Engineer: The target is a GYD domain-containing protein from an unclassified Burkholderia, with this sequence: MPTFVRLTRLSPDAVKTPEKLAELEHRAVHRLQKTCGQIEWLHNFALMGRYHYLDIFTAPDLDTAFRISAGMRTLGHASVEVFPALEWKAFKALVASID

The starting minibinder is: HDDDGDGGGDDDEVERLLRKLFKFLRIMARESIDALRRIIAESDDPEEAEAARELLANMIENYVDTVRELSGENGLLHLEEEFADRFLRENN

This is the structural model for those sequences.
Amino acid sequence: MPTFVRLTRLSPDAVKTPEKLAELEHRAVHRLQKTCGQIEWLHNFALMGRYHYLDIFTAPDLDTAFRISAGMRTLGHASVEVFPALEWKAFKALVASID
Amino acid sequence: HDDDGDGGGDDDEVERLLRKLFKFLRIMARESIDALRRIIAESDDPEEAEAARELLANMIENYVDTVRELSGENGLLHLEEEFADRFLRENN
């Protein structure tokens, strides 16, 4: 299954208000319950930089990867970016094959 | 050992590599846009569809910004029209 990287940045508003963090957690759990059988989480990291969460996971396709990430973005106080990811060796092979 | 300028300069090789990279990134961006368009068209959840529209805009912006930054950094500004400006027109 393809691998994806997800970067999440919480807004300043989200980190100031404990009840908003609890709401984000509740909504995230609910969306995971909708898709939990389709996703394999490889890594879940907290980050000490401009992004706050790094998730590395597999999903069957781009549609699934984006759907699970769209829920986090709509919680109102987080921005999310999702990237298909390749092992470095596989990436080099694909670039070499493109005319 | 390359001791002649006649075999093509370093600028020609940089342009060739950037063209390959921009073509690869374009393929990945187009596939991501197509998936996001399906979500927008098919979702019964207005929040999901709105988030997909935001992700779509970010995908377009990320590709365009990458092309413009790398082209400008290497003095290859004609690549901006060929890859970034065209991509914007095709996906606006």
């Amino acid at each position: 299954m393809p691998t994806f990287v997800r970067l999440t940045r919480l807004s300043p508003d989200a980190v100031k208000t404990p009840e908003k963090l609890a709401e984000l957690e509740h909504r995230a759990v609910h969306r995971l319950q909708k898709t939990c059988g389709q996703i394999e989480w490889l890594h879940n990291f907290a980050l000490m930089g401009r992004y706050h969460y790094l998730d590395i996971f597999t999903a069957p396709d781009l549609d699934t990867a984006f759907r699970i990430s769209a829920g986090m973005r709509t919680l109102g106080h987080a921005s999310v970016e999702v990237f298909p990811a390749l092992e470095w060796k596989a990436f080099k092979a694909l670039v070499a094959s493109i005319d | 050992h390359d001791d002649d300028g006649d075999g093509g300069g370093d600028d020609d090789e940089v342009e060739r590599l950037l063209r390959k990279l921009f073509k690869f990134l374009r393929i990945m961006a187009r596939e991501s846009i197509d998936a996001l368009r399906r979500i927008i068209a098919e979702s019964d959840d207005p929040e999901e569809a709105e988030a997909a529209r935001e992700l779509l805009a970010n995908m377009i912006e990320n590709y365009v910004d990458t092309v413009r930054e790398l082209s400008g950094e290497n003095g290859l500004l004609h690549l901006e029209e060929e890859f970034a400006d065209r991509f914007l027109r095709e996906n606006n």

Analyst: Every structure and every effect on binding here comes from computation, not from experiment.

Engineer: What does p.Phe24Ile/p.Leu55Asp do to the binder?

Analyst: These positions lie in helices 1 and 2 respectively, and their original contacts are unknown because the starting design cannot be placed reliably. Predicted binding is improved, and this variant becomes the baseline. Ile24 nestles against target Leu94, Val95 and Ile98, while Asp55 forms a salt bridge with target Arg73. Either could help anchor the binder.

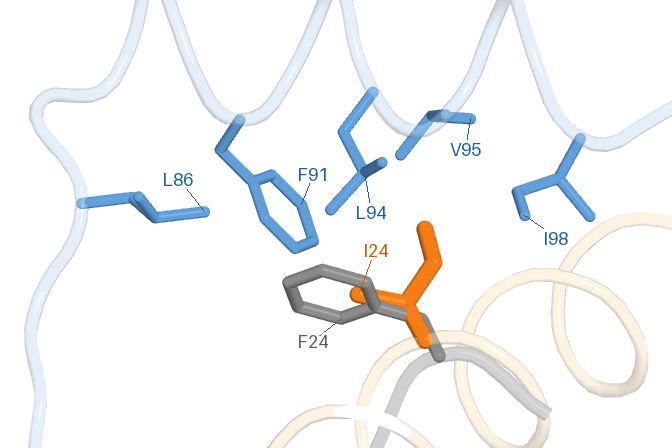
Here p.Phe24Ile is shown with the old side chain gray, the new one orange, and target residues including Leu94, Val95 and Ile98 blue. Here and below, any dashes link polar atoms that lie close in one sampled model; the text goes by what most predictions agree on, which may be fewer bonds.

Engineer: And p.Ile39Leu/p.Asp55Met?

Analyst: Ile39, in helix 1, rests on target Asp63 and Arg67, and Asp55 holds that salt bridge. Predicted affinity rises, so both substitutions carry forward. Leu39 meets target Phe66 and Arg67, and Met55 meets target Phe66 and Ala70. Covering this aromatic ring may be worth more than the charge pair. Binder Lys20 and Ala35 also gain contacts.

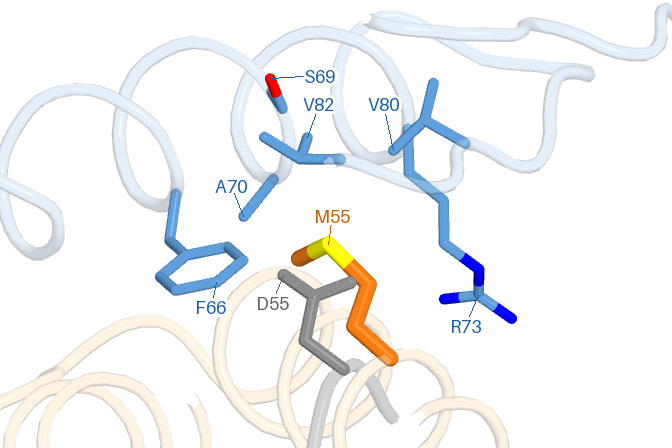
The substitution p.Asp55Met appears with target Phe66, Ala70, Arg73 and Val80.

Engineer: How does p.Glu31Leu/p.Leu39Asp fare?

Analyst: Glu31, in helix 1, grazes target Leu62, while Leu39 lies against target Phe66 and Arg67. The variant is far less likely to bind, by the model, and is dropped. No reliable arrangement emerges. A carboxylate beside the ring is a plausible cause, though the two substitutions aren't separated.

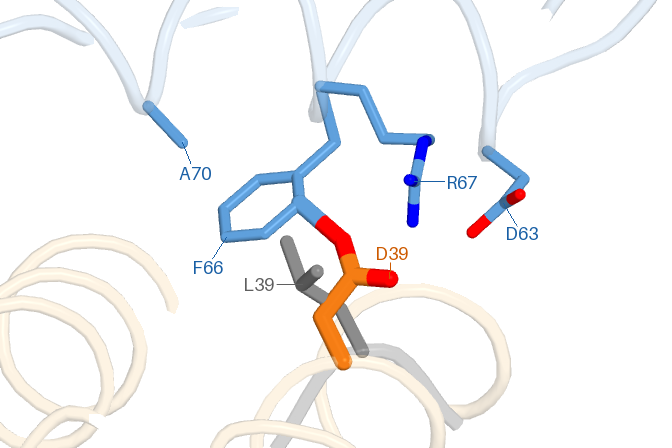
Target Asp63, Phe66, Arg67 and Ala70 are drawn around p.Leu39Asp.

Engineer: What about p.Lys20Arg/p.Glu31Ala?

Analyst: Lys20, in helix 1, leans on target Ile98 and hydrogen-bonds to its backbone; Glu31 skims target Leu62. Predicted binding is essentially unchanged, so the baseline stays. Arg20 keeps the hydrogen bond and contacts target Val95, while Ala31 remains marginal. Arginine seems able to stand in for lysine, and the glutamate looks dispensable.

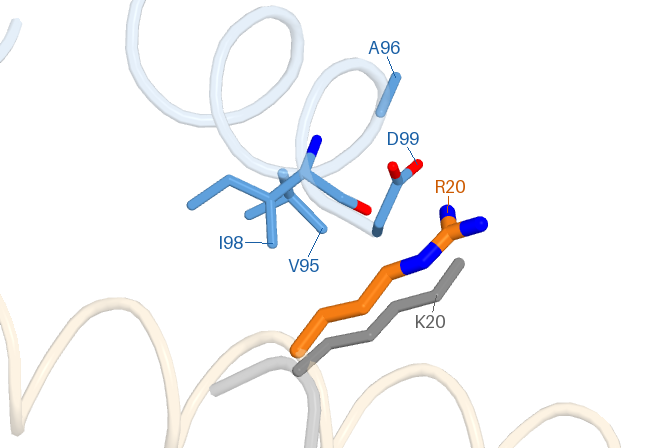
This view shows p.Lys20Arg with target Val95, Ile98 and Asp99.

Engineer: What happens with p.Ala35Leu/p.Glu54Ser?

Analyst: Ala35, in helix 1, fits against target Leu62, Asp63 and Phe66. Glu54, in helix 2, forms a salt bridge with target Arg73. Predicted affinity falls sharply, and neither substitution is kept. The binder no longer has a dependable placement. Leucine may overcrowd a snug site, and serine gives up the charge pair.

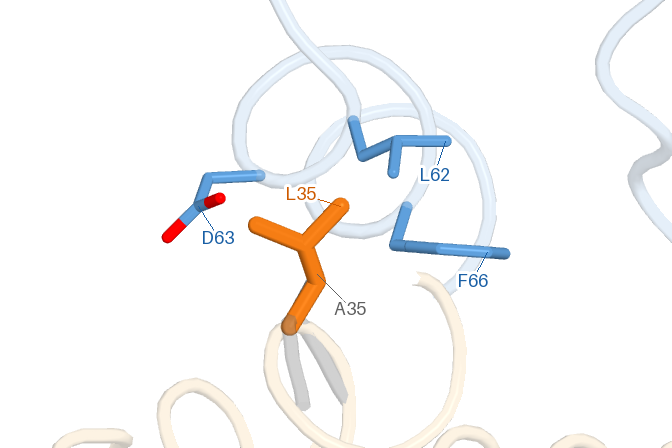
The p.Ala35Leu variant is laid onto the earlier design's pose, beside target Leu62, Asp63 and Phe66.

Engineer: And p.Ser32Thr/p.Leu39Ile?

Analyst: Ser32 and Leu39 both contact target Phe66 from helix 1, with Leu39 also reaching target Arg67. The pair is computed to be strongly unfavorable and is discarded. The new residues keep those partners, but binder Ala35 loses touch with target Asp63. Threonine and isoleucine both branch next to the backbone, which may spoil the helix's close fit.

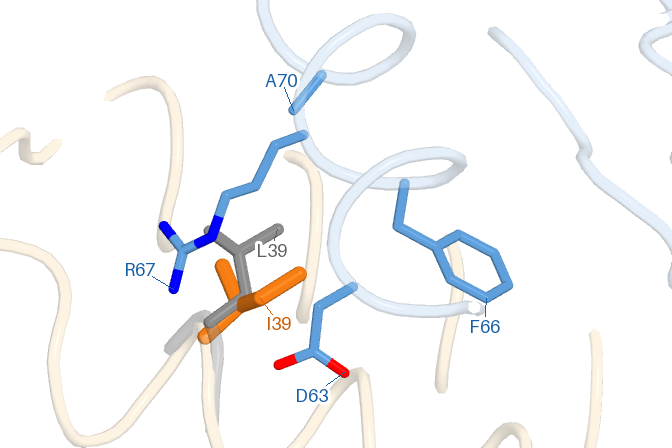
The substitution p.Leu39Ile is drawn with target Asp63, Phe66 and Arg67.

Engineer: How about p.Ile24Val/p.Arg38Gly?

Analyst: Ile24 touches target Leu94, Val95 and Ile98, and Arg38, further along helix 1, pairs with target Asp63. Predicted binding is greatly reduced, so the baseline holds. Val24 reaches only target Leu94, the salt bridge disappears, and binder Ala35 parts from target Asp63. Binder Leu21 picks up target Phe91, apparently too little compensation. Glycine may also loosen the helix.

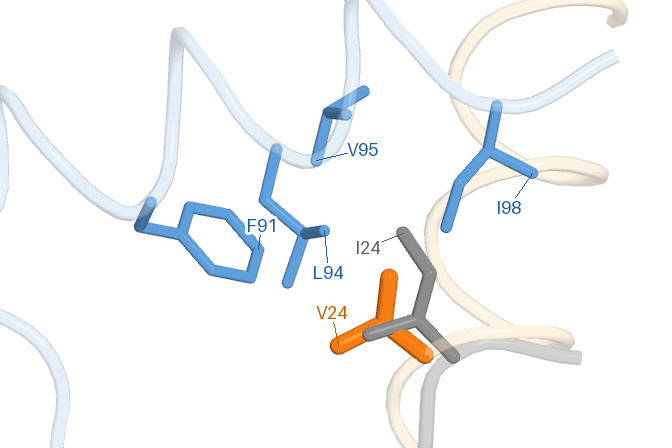
Target Phe91, Leu94, Val95 and Ile98 frame p.Ile24Val.

Engineer: What does p.Lys20Phe/p.Glu50Met give?

Analyst: Lys20 has its hydrogen bond to the backbone of target Ile98, and Glu50, in helix 2, just brushes target Arg73. This variant comes out behind in the prediction and is set aside. Phe20 lies on target Val95, while Met50 finds no lasting partner. Phenylalanine's side chain cannot donate that hydrogen bond, which may explain the loss.

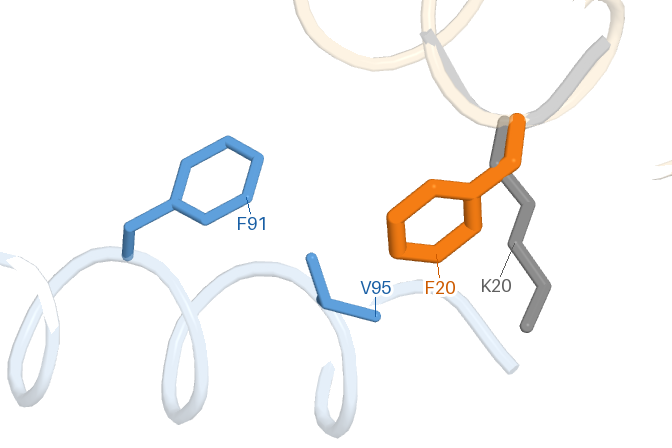
For p.Lys20Phe, the old binder is laid onto the new pose, with target Phe91 and Val95.

Engineer: And p.Lys20Trp/p.Ser32Trp?

Analyst: Lys20 engages target Ile98, and Ser32 sits against target Phe66. By the model, the variant is much less likely to bind, leaving the baseline in place. Its placement is too uncertain to read contacts from. Tryptophan may be too large for the serine's space, although replacing the lysine could contribute.

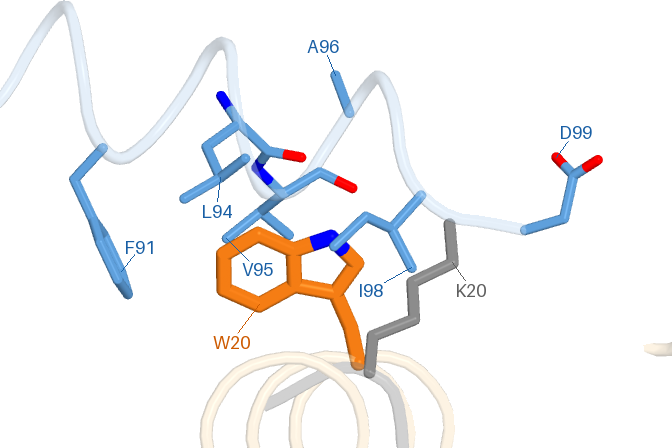
The p.Lys20Trp variant is overlaid on the earlier design's pose, near target Val95, Ile98 and Asp99.

Engineer: Where does p.Glu42Phe/p.Ala51Ile land?

Analyst: Glu42, in helix 1, hardly reaches target Arg67; Ala51, in helix 2, contacts target Ala70 and Arg73. Predicted affinity stays about level, and neither substitution is adopted. Phe42 has no stable contact, and Ile51 retains only target Ala70. Target Arg73 loses its salt bridge to binder Glu54 but gains contact with binder Glu47, so the changes may offset each other.

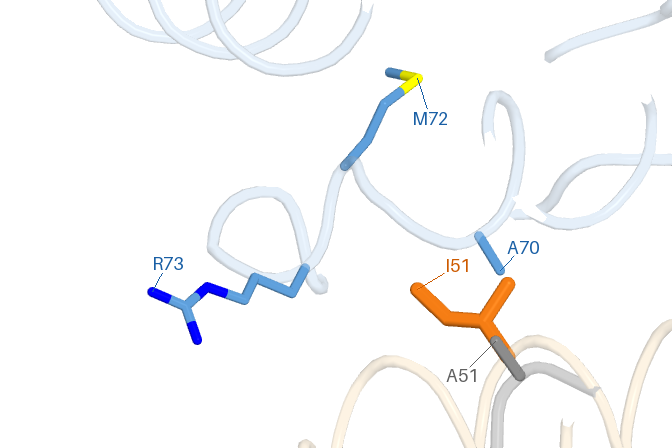
This close-up shows p.Ala51Ile with target Ala70, Met72 and Arg73.

Engineer: What about p.Lys20Met/p.Glu31Met?

Analyst: Lys20 bonds to the backbone of target Ile98, and Glu31 lies at the fringe of target Leu62. Predicted binding is reduced, so the baseline stands. Met20 settles on target Val95 and Met31 on target Leu62. These nonpolar contacts seem not to repay the lost hydrogen bond, consistent with the phenylalanine variant at position 20.

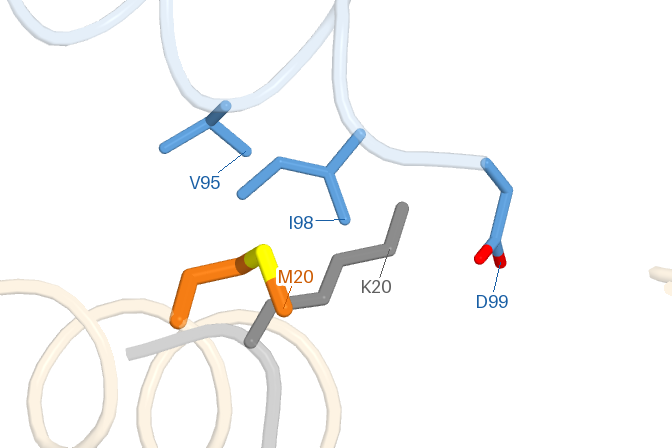
Target Val95, Ile98 and Asp99 accompany p.Lys20Met.

Engineer: And p.Glu50Lys/p.Asn62Phe?

Analyst: Both helix 2 residues make only glancing contact, Glu50 with target Arg73 and Asn62 with target Glu81 and Phe83. The combination is computed to be unfavorable and isn't retained. Phe62 rests on target Phe83, but Lys50 puts a positive charge near target Arg73. That repulsion may outweigh the aromatic contact.

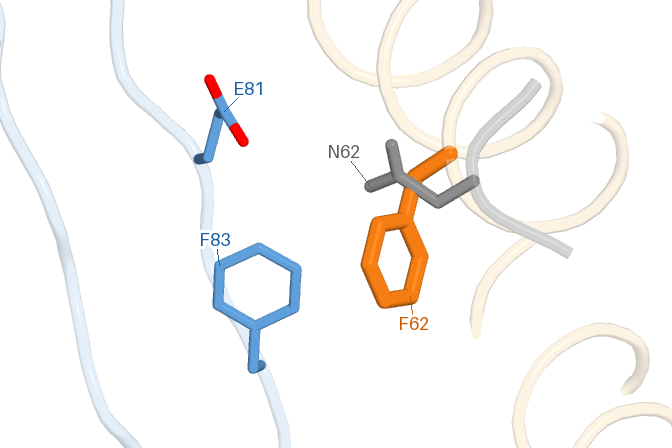
The substitution p.Asn62Phe is shown beside target Glu81 and Phe83.

Engineer: How does p.Met59Ile/p.Gly72Arg do?

Analyst: In helix 2, Met59 touches target Phe66, while Gly72 has no consistent partner. The variant comes out ahead in the prediction and becomes the baseline. Ile59 still touches target Phe66, and Arg72 makes no regular target contact, so the contacts don't explain the gain. Replacing glycine might stabilize the helix.

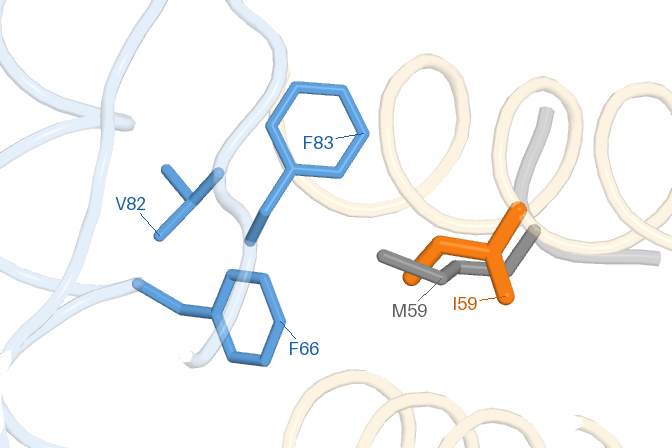
Target Phe66, Val82 and Phe83 are drawn with p.Met59Ile.

Engineer: What follows from p.Ile27Val/p.Leu39Ile?

Analyst: Ile27, in helix 1, has no persistent target contact, and Leu39 meets target Phe66 and Arg67. Predicted affinity falls, and the variant is dropped. Val27 also lacks a partner and Ile39 keeps the same ones, leaving no clear cause. Still, every comparison of leucine with isoleucine at 39 favors the leucine design, suggesting that shape matters, though another substitution always comes along.

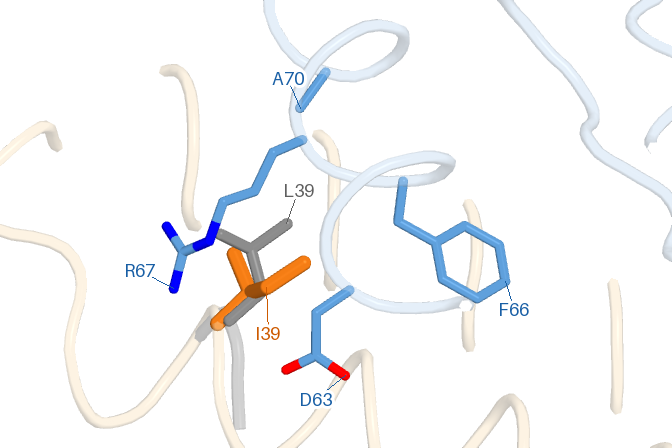
Here p.Leu39Ile appears among target Asp63, Phe66, Arg67 and Ala70.

Engineer: And p.Ile24Lys/p.Glu47Asp?

Analyst: Ile24 covers target Leu94, Val95 and Ile98, and Glu47, in helix 2, rests against target Thr74. This variant comes out far behind in the prediction, so the baseline remains. Asp47 preserves its contact, but Lys24 keeps only target Leu94. A charged side chain probably suits this hydrophobic patch poorly.

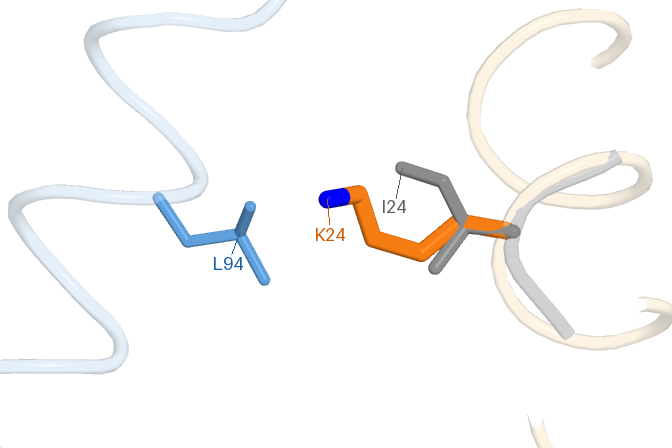
The old binder is laid onto the new pose to show p.Ile24Lys with target Leu94.

Engineer: What about p.Leu39Pro/p.Glu47Ile?

Analyst: Leu39 adjoins target Phe66 and Arg67, and Glu47 adjoins target Thr74. Predicted binding is sharply reduced, and neither substitution carries forward. The model finds no convincing complex. Proline lacks the backbone hydrogen that helices rely on and may distort helix 1, though an effect of Ile47 can't be excluded.

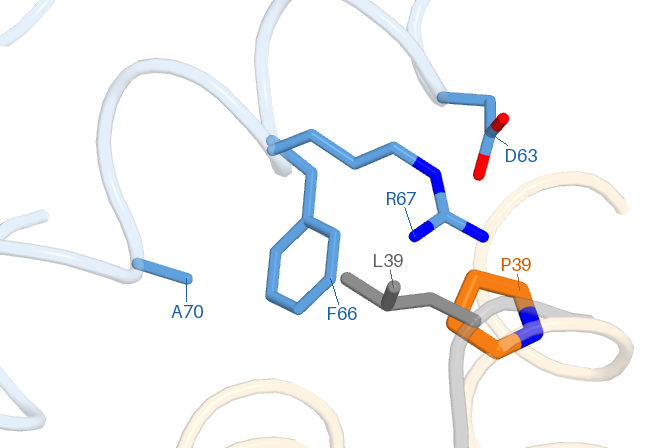
This view places p.Leu39Pro beside target Asp63, Phe66 and Arg67.

Engineer: How does p.Met28Tyr/p.Glu31Gln fare?

Analyst: Met28, in helix 1, contacts target Pro84, and Glu31 grazes target Leu62. The pair is computed to be favorable, and both are kept. Tyr28 spans target Pro84 and Leu86, Gln31 stays peripheral, and binder Ile24 now also reaches target Phe91. The broad ring plausibly extends the hydrophobic interface, but its effect isn't isolated from the glutamine's.

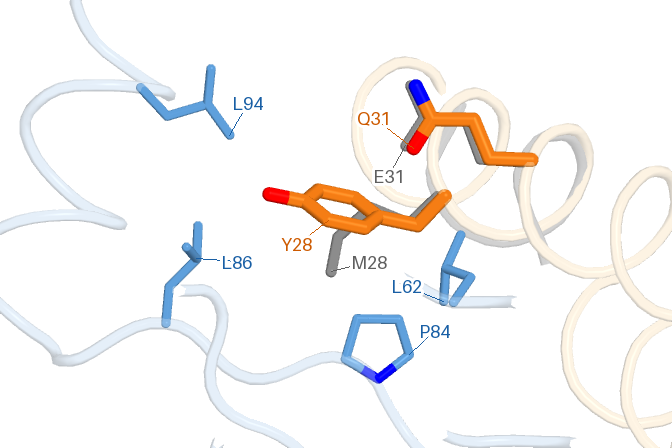
The substitutions p.Met28Tyr/p.Glu31Gln are shown with target Leu62, Pro84, Leu86 and Leu94.

Engineer: Which design is best overall?

Analyst: That one, which is far more likely to bind than the start, by the model. It carries p.Phe24Ile/p.Met28Tyr/p.Glu31Gln/p.Ile39Leu/p.Leu55Met/p.Met59Ile/p.Gly72Arg, and its interface is predicted with confidence. Its sequence is: HDDDGDGGGDDDEVERLLRKLFKILRIYARQSIDALRRLIAESDDPEEAEAAREMLANIIENYVDTVRELSRENGLLHLEEEFADRFLRENN

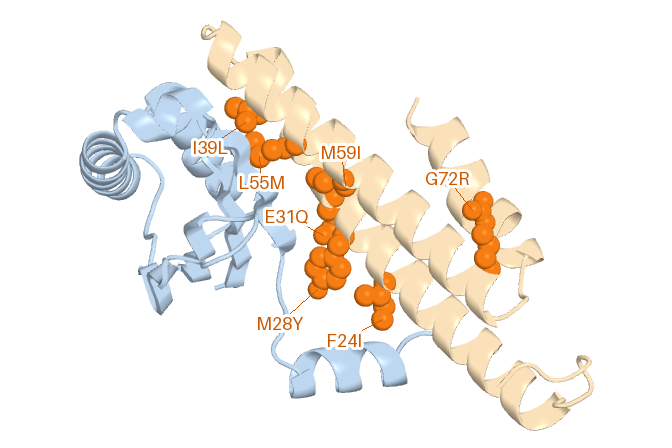
The whole final complex has the target pale blue and the binder pale orange, with side chains that differ from the start as orange spheres.

Engineer: What does this target want from a binder?

Analyst: The predictions favor covering two hydrophobic areas. Target Phe66 is surrounded by binder Leu36, Leu39, Met55 and Ile59, with small Ser32 and Ala35 where room appears limited. The second area takes binder Ile24 against target Phe91, Leu94, Val95 and Ile98, with binder Tyr28 alongside on target Pro84 and Leu86.

Polar partners border these areas. Binder Arg38 and Glu54 pair with target Asp63 and Arg73, while binder Asn62 and Lys23 hydrogen-bond to target Glu81 and the backbone of target Asp99. Binder position 20 seems to prefer lysine or arginine, although in the final design Lys20 rests on target Val95 and Ile98 without its earlier hydrogen bond.

Because the substitutions come in pairs, individual preferences are inferences. The predictions favor binders that avoid bulk at 32 and 35, valine or lysine at 24, and isoleucine, aspartate or proline at 39, and that keep positive charge away from target Arg73.